Researcher: The target is an HTH rpiR-type domain-containing protein from Erysipelotrichaceae, possibly just one domain of it: MYILDRLTTVFMNSYPGASSYQISAFLLKNQHKSITLTDVQLDNKISKATLVRFSQAGGFSCFPAMLRALKTEI

The starting binder is a nanobody: EVQLVESGGGLVQPGGSLTLSCAASGSNFRSYNFAWYRQAPGKKRELVAGINSDGNTVYMDSVKGRFTISRDNAKNSVYLQMNSLRAEDTAVYYCAALRRGRSGRFYWGQGTLVTVSS

A model of the two together, with the target as the first chain:
């Protein structure tokens, strides 16, 4: 399954106030840009622990691994 | 299972408008989330807009304020109203569907070409 499709699914199924909505929206909006874990944290005020949980729910060990997979797909 | 057929693509001048339609066949239309994606020549496919089964919508910044996604559950159809079109909107537009609460691959239509050119 493609990471872009997974991110769109999370975006569509998340409550707008939830961290999953904020993370997925940010990644989809910035899919053509070079972004880092710090960029997501600062722009969305989301903890590192929340980013790790989000990544692990998607089948990745950490957030940088998920970002690399997304960059490879797009 | 759902099958999707896009229509309404064509040639339009910059600043013009176009309405894309996505006809869905199969059962449980109301249980699906839908999205429009586009793919320009030489580029990867990107999300444009989405609408969930509850009717909530999301838009990428590049189209926000210019494009409107909607759904008509009675007609089993999804629409993309595109206004203030620009050359960079030129792409094949795809309708995509995924049943609410499911993970996995989207069902995809065959696409409809939109060309924005003078």
């Amino acid at each position: 399954m493609y990471i872009l499709d997974r991110l769109t699914t999370v975006f569509m199924n998340s409550y707008p106030g939830a961290s999953s909505y904020q993370i997925s929206a940010f990644l989809l909006k910035n899919q053509h840009k070079s972004i880092t874990l710090t960029d997501v944290q600062l722009d969305n005020k989301i903890s590192k622990a929340t980013l790790v949980r989000f990544s692990q729910a998607g089948g990745f060990s950490c957030f940088p691994a998920m970002l690399r997979a997304l960059k490879t797909e797009i | 299972e759902v099958q999707l057929v896009e229509s309404g693509g064509g040639l339009v001048q910059p600043g013009g408008s176009l309405t894309l339609s996505c006809a869905a066949s199969g059962s449980n239309f109301r249980s699906y989330n839908f999205a429009w994606y586009r793919q320009a020549p030489g580029k990867k496919r990107e999300l444009v807009a989405g609408i969930n089964s509850d009717g909530n919508t999301v838009y990428m910044d590049s189209v926000k304020g210019r494009f409107t996604i909607s759904r008509d559950n009675a007609k089993n159809s999804v629409y993309l109203q595109m206004n203030s079109l620009r050359a960079e909107d030129t792409a094949v537009y795809y309708c995509a569907a995924l049943r609410r609460g499911r993970s996995g691959r989207f069902y995809w239509g065959q696409g409809t070409l939109v060309t924005v050119s003078s």

How does it sit on the target?

Modeller: It has no reliable placement. All structures and outcomes here come from computation, not laboratory measurement. Numbering is sequential along each chain, without an antibody scheme, and each trial alters the best binder so far, the template.

Researcher: Take N to W at position 52 in CDR2 and L to H at 98 in CDR3. Tighter or looser than the template?

Modeller: Looser, by prediction. Both substitutions introduce rings, but neither design docks convincingly, so no contacts explain the loss.

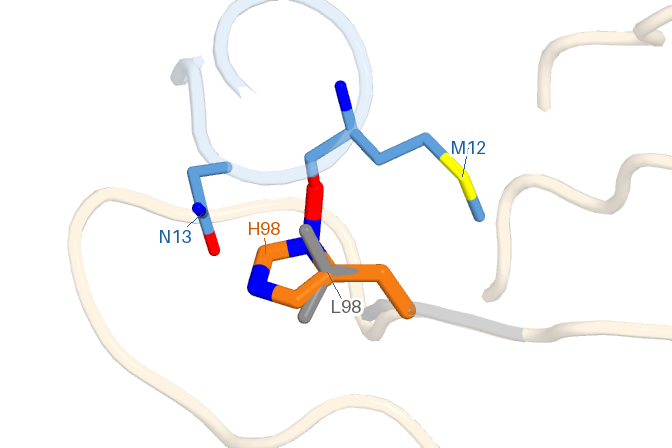
L to H at 98 near target M12 and N13, with the old binder overlaid on the new pose, the old side chain gray, the new orange and target residues blue. In every panel, a dashed line is a polar contact in that particular model; some don't hold up in repeat predictions, and the text doesn't count them.

Researcher: With F to I at position 34 in CDR1 and N to M at 52, binding stays about equal. True or false?

Modeller: False; predicted binding is worse. The placement remains uncertain, and either substitution could be responsible.

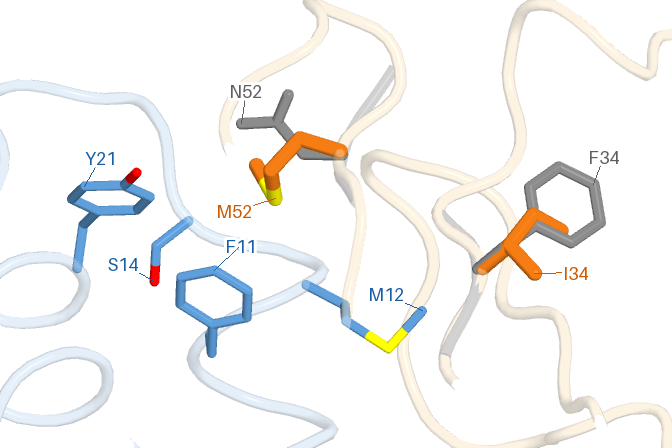
N to M at 52 and F to I at 34, overlaid near target F11, M12, S14 and Y21.

Researcher: Now N to T at position 28 in CDR1, V to I at 58 in CDR2, and R to P at 99 and G to D at 104 in CDR3. Is binding poorer, as my colleague thinks?

Modeller: No, predicted binding is comparable. There is still no dependable pose, and the starting design remains the template.

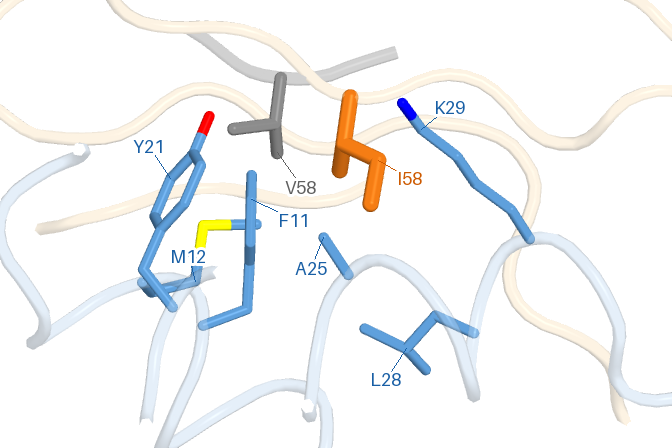
V to I at 58 near target F11, A25, L28 and K29.

Researcher: Does binding survive V to R at position 58 and F to L at 106 in CDR3?

Modeller: Yes, such as it is: the prediction is about the same. The nanobody again finds no definite site, and neither substitution is kept.

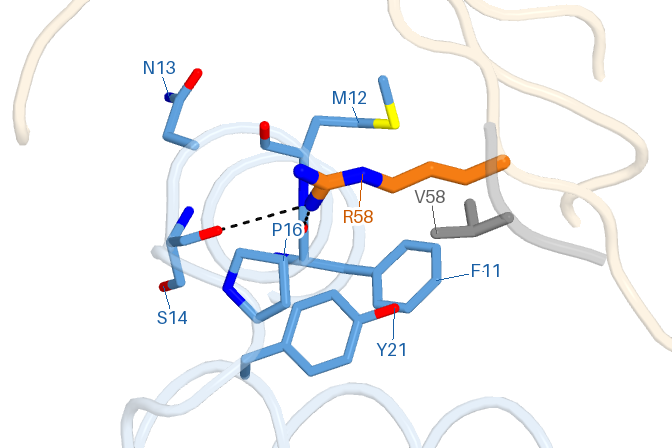
V to R at 58 near target F11, M12, P16 and Y21.

Researcher: Consider N to W at position 33 in CDR1, V to I at 58, L to N at 98 and F to L at 106. Tighter or looser?

Modeller: Far tighter, by prediction, and this becomes the template. A definite pose appears. The binder's W33 rests against target T8, T9 and M12, its I58 against target F11 and A25, and its L106 against target D5. Its N98 makes no consistent contact. Tryptophan's broad ring plausibly suits the threonine methyl groups and methionine along that helix, though this trial isolates no single substitution.

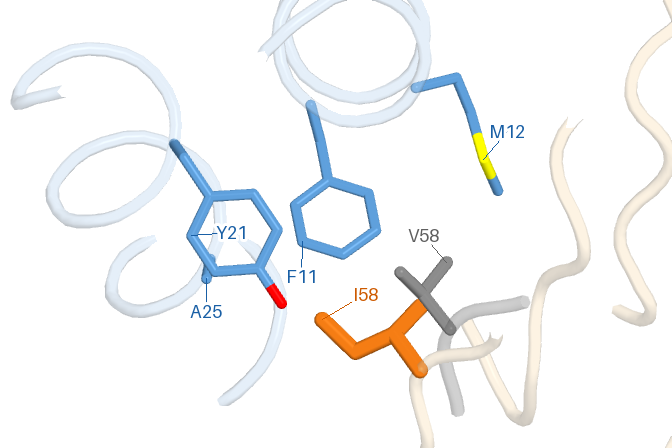
V to I at 58 near target F11, M12, Y21 and A25.

Researcher: I to L at position 58 with G to I at 101 in CDR3 leaves binding about equal. True or false?

Modeller: False; modelled binding is worse. Binder L58 keeps target F11 but loses A25, suggesting that side-chain branching matters. Binder G101 has a backbone hydrogen bond to target N13, which I101 only grazes. The binder's R100 backbone takes up bonding to N13 and its M60 meets target K29, but its R45 loses a salt bridge to target D5.

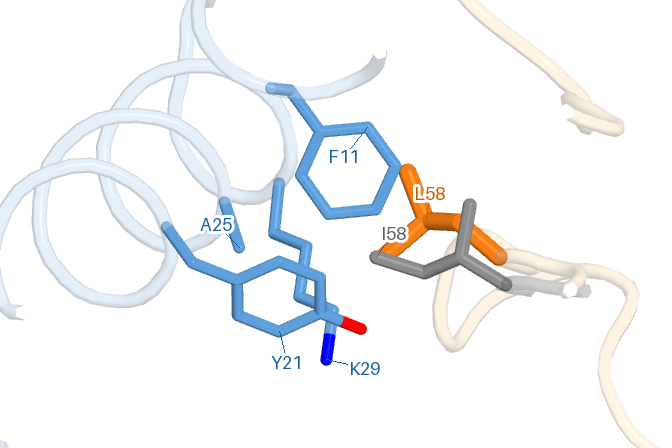
I to L at 58 near target F11, Y21, A25 and K29.

Researcher: My colleague expects poorer binding from N to W at position 52 with Y to E at 59 in CDR2. Your opinion?

Modeller: The prediction agrees, by a wide margin. In the template, N52 brushes target M12 and Y59 brushes target K29; the variant has no settled pose. Tryptophan may be too bulky here, but the new charge could also contribute.

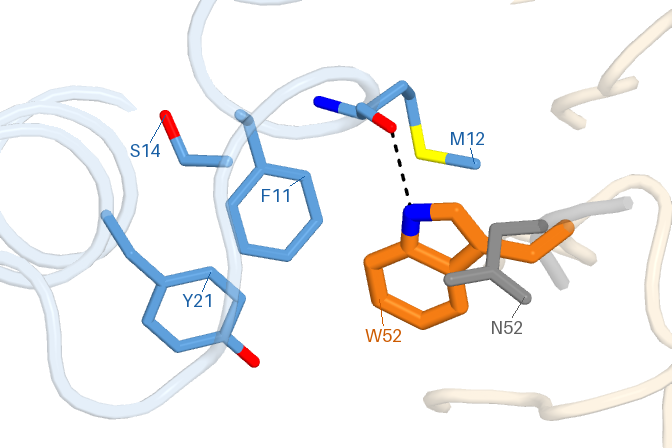
N to W at 52 near target F11, M12, S14 and Y21.

Researcher: Does binding survive W to N at position 33 and L to F at 106 intact?

Modeller: No, it is predicted to weaken greatly. These reversions replace the side chains lying against target D5, T8, T9 and M12, and the pose becomes unreliable. Binder I58 and N98 are apparently insufficient to establish it.

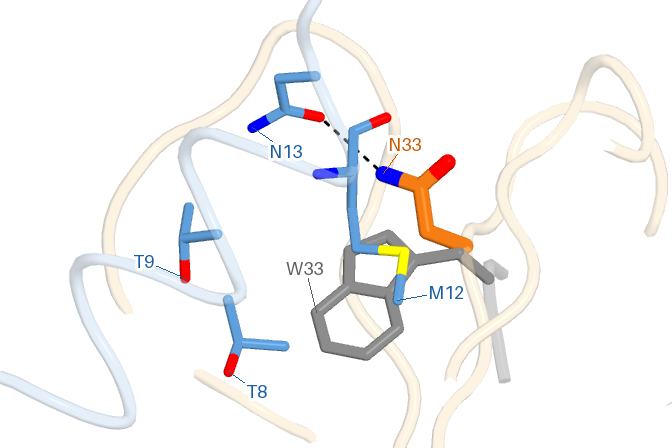
W to N at 33 near target T8, T9, M12 and N13.

Researcher: Combine W to N at position 33 and L to F at 106 with N to H at 56 in CDR2 and I to V at 58. Tighter or looser?

Modeller: Looser in the model, though a pose persists. Binder N33 retains only target M12, V58 retains only target F11, and G101 loses its bond to target N13. Meanwhile, binder F106 spreads over target D5, T8, T9 and M12, H56 reaches target P16, and M60 meets target L28. Phenylalanine may partly cover the surface that tryptophan vacates. The template stands.

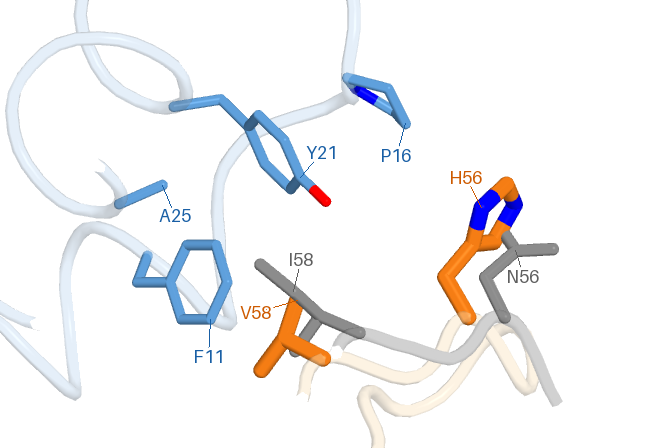
I to V at 58 and N to H at 56 near target F11, P16, Y21 and A25.

Researcher: G to M at position 50 in CDR2 with S to Q at 103 in CDR3 makes little difference. True or false?

Modeller: False; computed binding is far worse. Binder G50 lightly touches target M12, as S103 does target T9, and replacing them leaves no trustworthy placement. Glycine, lacking a side chain, may leave room for the target helix to approach.

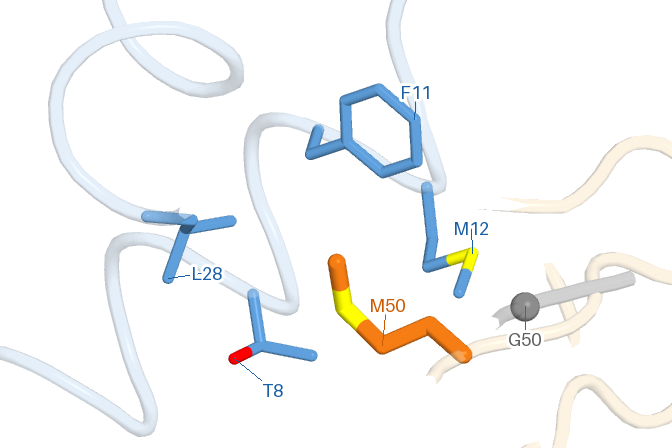
G to M at 50 near target T8, F11, M12 and L28.

Researcher: Does G to H at position 50 with R to A at 100 in CDR3 bind more poorly, as my colleague suspects?

Modeller: Yes, much more poorly, by prediction. Binder R100 only skims target N13 in the template, yet the variant loses its defined pose. Crowding at 50 would fit both methionine and histidine, although neither is tested alone.

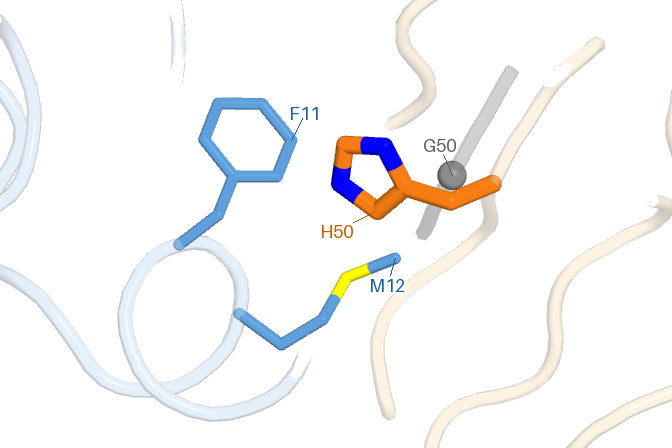
G to H at 50 near target F11 and M12.

Researcher: Does binding survive W to N at position 33 with R to A at 100?

Modeller: No, predicted binding falls sharply, and the placement is uncertain. Small, polar asparagine probably cannot replace tryptophan across target T8, T9 and M12. Every variant removing W33 fares worse, though losing the binder's arginine may matter too.

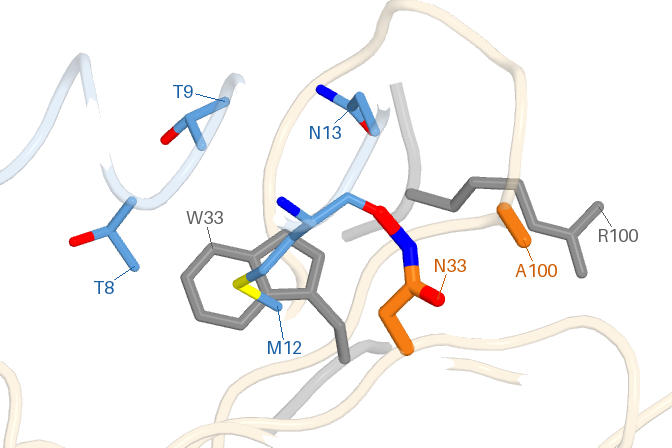
W to N at 33 and R to A at 100 near target T8, T9, M12 and N13.

Researcher: What about S to I at position 53 in CDR2 and S to L at 103? Tighter or looser?

Modeller: Tighter, by prediction, and both enter the template. Neither residue at 53 holds a lasting target contact. Binder L103 grazes target T9 and N13, where serine grazes only T9. Such light contacts do not really explain the gain.

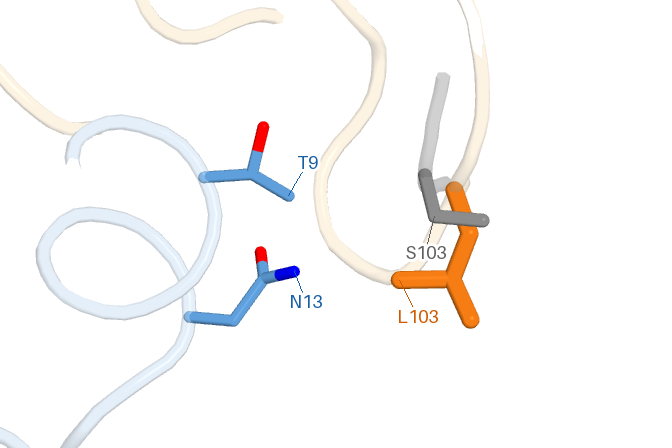
S to L at 103 near target T9 and N13.

Researcher: Y to D at position 59 with R to K at 100 roughly matches the template. True or false?

Modeller: False; modelled binding is far worse. The two positions keep their faint contacts with target K29 and N13, respectively. Elsewhere, binder Y37 loses a hydrogen bond to target D5, and binder D61 loses its backbone bond to target K29. New contacts from binder E46 to target H32 and binder M60 to target L28 suggest a shift into a less favorable seating.

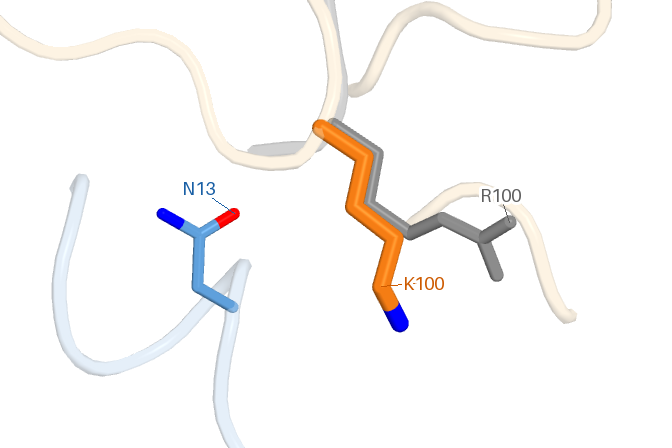
R to K at 100 near target N13.

Researcher: My colleague thinks I to V at position 51 in CDR2 with I to F at 58 weakens binding. Is that so?

Modeller: Yes, greatly, in the prediction. Position 51 stays marginal to target M12. But binder I58 by now nestles among target F11, A25, L28 and K29, whereas F58 keeps only F11. The binder also loses its Y37 hydrogen bond and R45 salt bridge to target D5, and its L47 backbone bond to target Q31. The rigid ring may fit this patch badly and displace the framework.

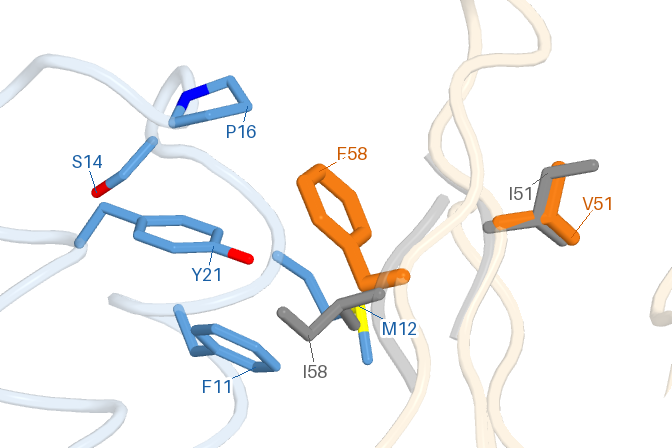
I to F at 58 and I to V at 51, overlaid near target F11, M12, P16 and Y21.

Researcher: Does binding survive G to D at position 104 and L to H at 106?

Modeller: Yes, and it is predicted to improve, so both join the template. Position 104 just brushes target M1 either way. Binder H106 lies against target D5 as leucine does, and adds a hydrogen bond to its backbone, which leucine's side chain cannot make. That may outweigh binder W33 losing its packing with target T9, though D104 could share the credit.

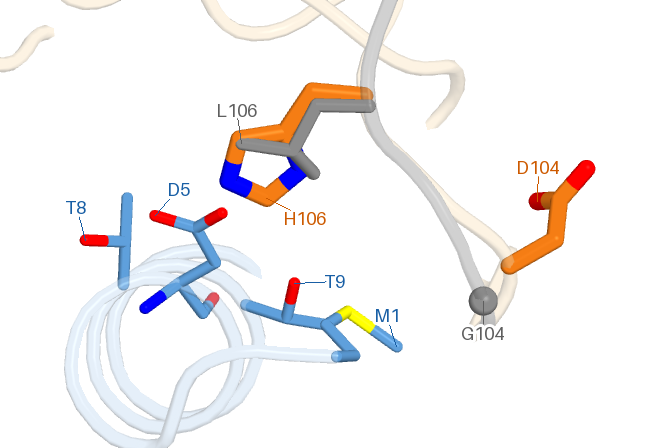
L to H at 106 and G to D at 104 near target M1, D5, T8 and T9.

Researcher: With F to Y at position 34, I to L at 51, R to Y at 100 and G to Y at 101, binding stays about equal. True or false?

Modeller: False; predicted binding is far worse. Positions 34 and 51 still scarcely reach target M12. Both new CDR3 tyrosines press against target N13, and 101 keeps its backbone bond there, but binder H106 loses its bond to target D5. The extra bulk may disturb the loop, or the other substitutions may alter the nanobody's internal packing.

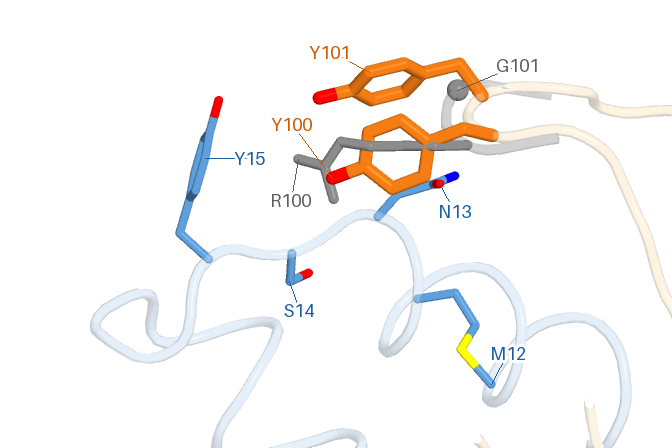
R to Y at 100 and G to Y at 101 near target M12, N13, S14 and Y15.

Researcher: Which design is best overall?

Modeller: The current template: EVQLVESGGGLVQPGGSLTLSCAASGSNFRSYWFAWYRQAPGKKRELVAGINIDGNTIYMDSVKGRFTISRDNAKNSVYLQMNSLRAEDTAVYYCAANRRGRLDRHYWGQGTLVTVSS

It carries W33, I53, I58, N98, L103, D104 and H106. It is predicted to bind far better than the start, with a confidently modelled interface.

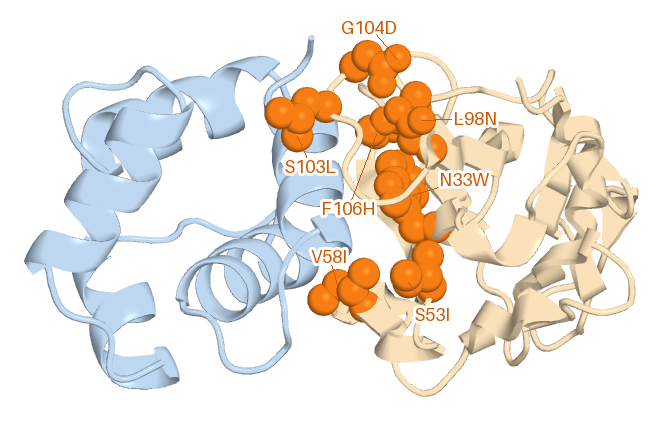
The final complex, with the target pale blue, the binder pale orange and side chains differing from the start as orange spheres.

Researcher: What does this target want from a binder?

Modeller: The predictions favor hydrophobic coverage of its helices: a broad tryptophan at binder position 33 over target T8 and M12, and a compact, branched isoleucine at 58 among target F11, A25, L28 and K29. At 106 they favor histidine, which both packs and hydrogen-bonds at target D5.

Polar contacts surround this patch. Binder R45 and D61 form salt bridges with target D5 and K33, respectively, and binder Y37 now hydrogen-bonds to target T8. The backbones of binder L47, D61 and G101 bond to target Q31, K29 and N13, while binder K44 bonds to the target's backbone at T72 and E73. Much of this is framework, which appears worth preserving.

The predictions favor keeping binder G50 and N52 small beside target M12. They disfavor asparagine at 33, leucine or phenylalanine at 58, acidic residues at 59 and bulk at 101. Since every trial combines substitutions, each of these preferences remains an inference.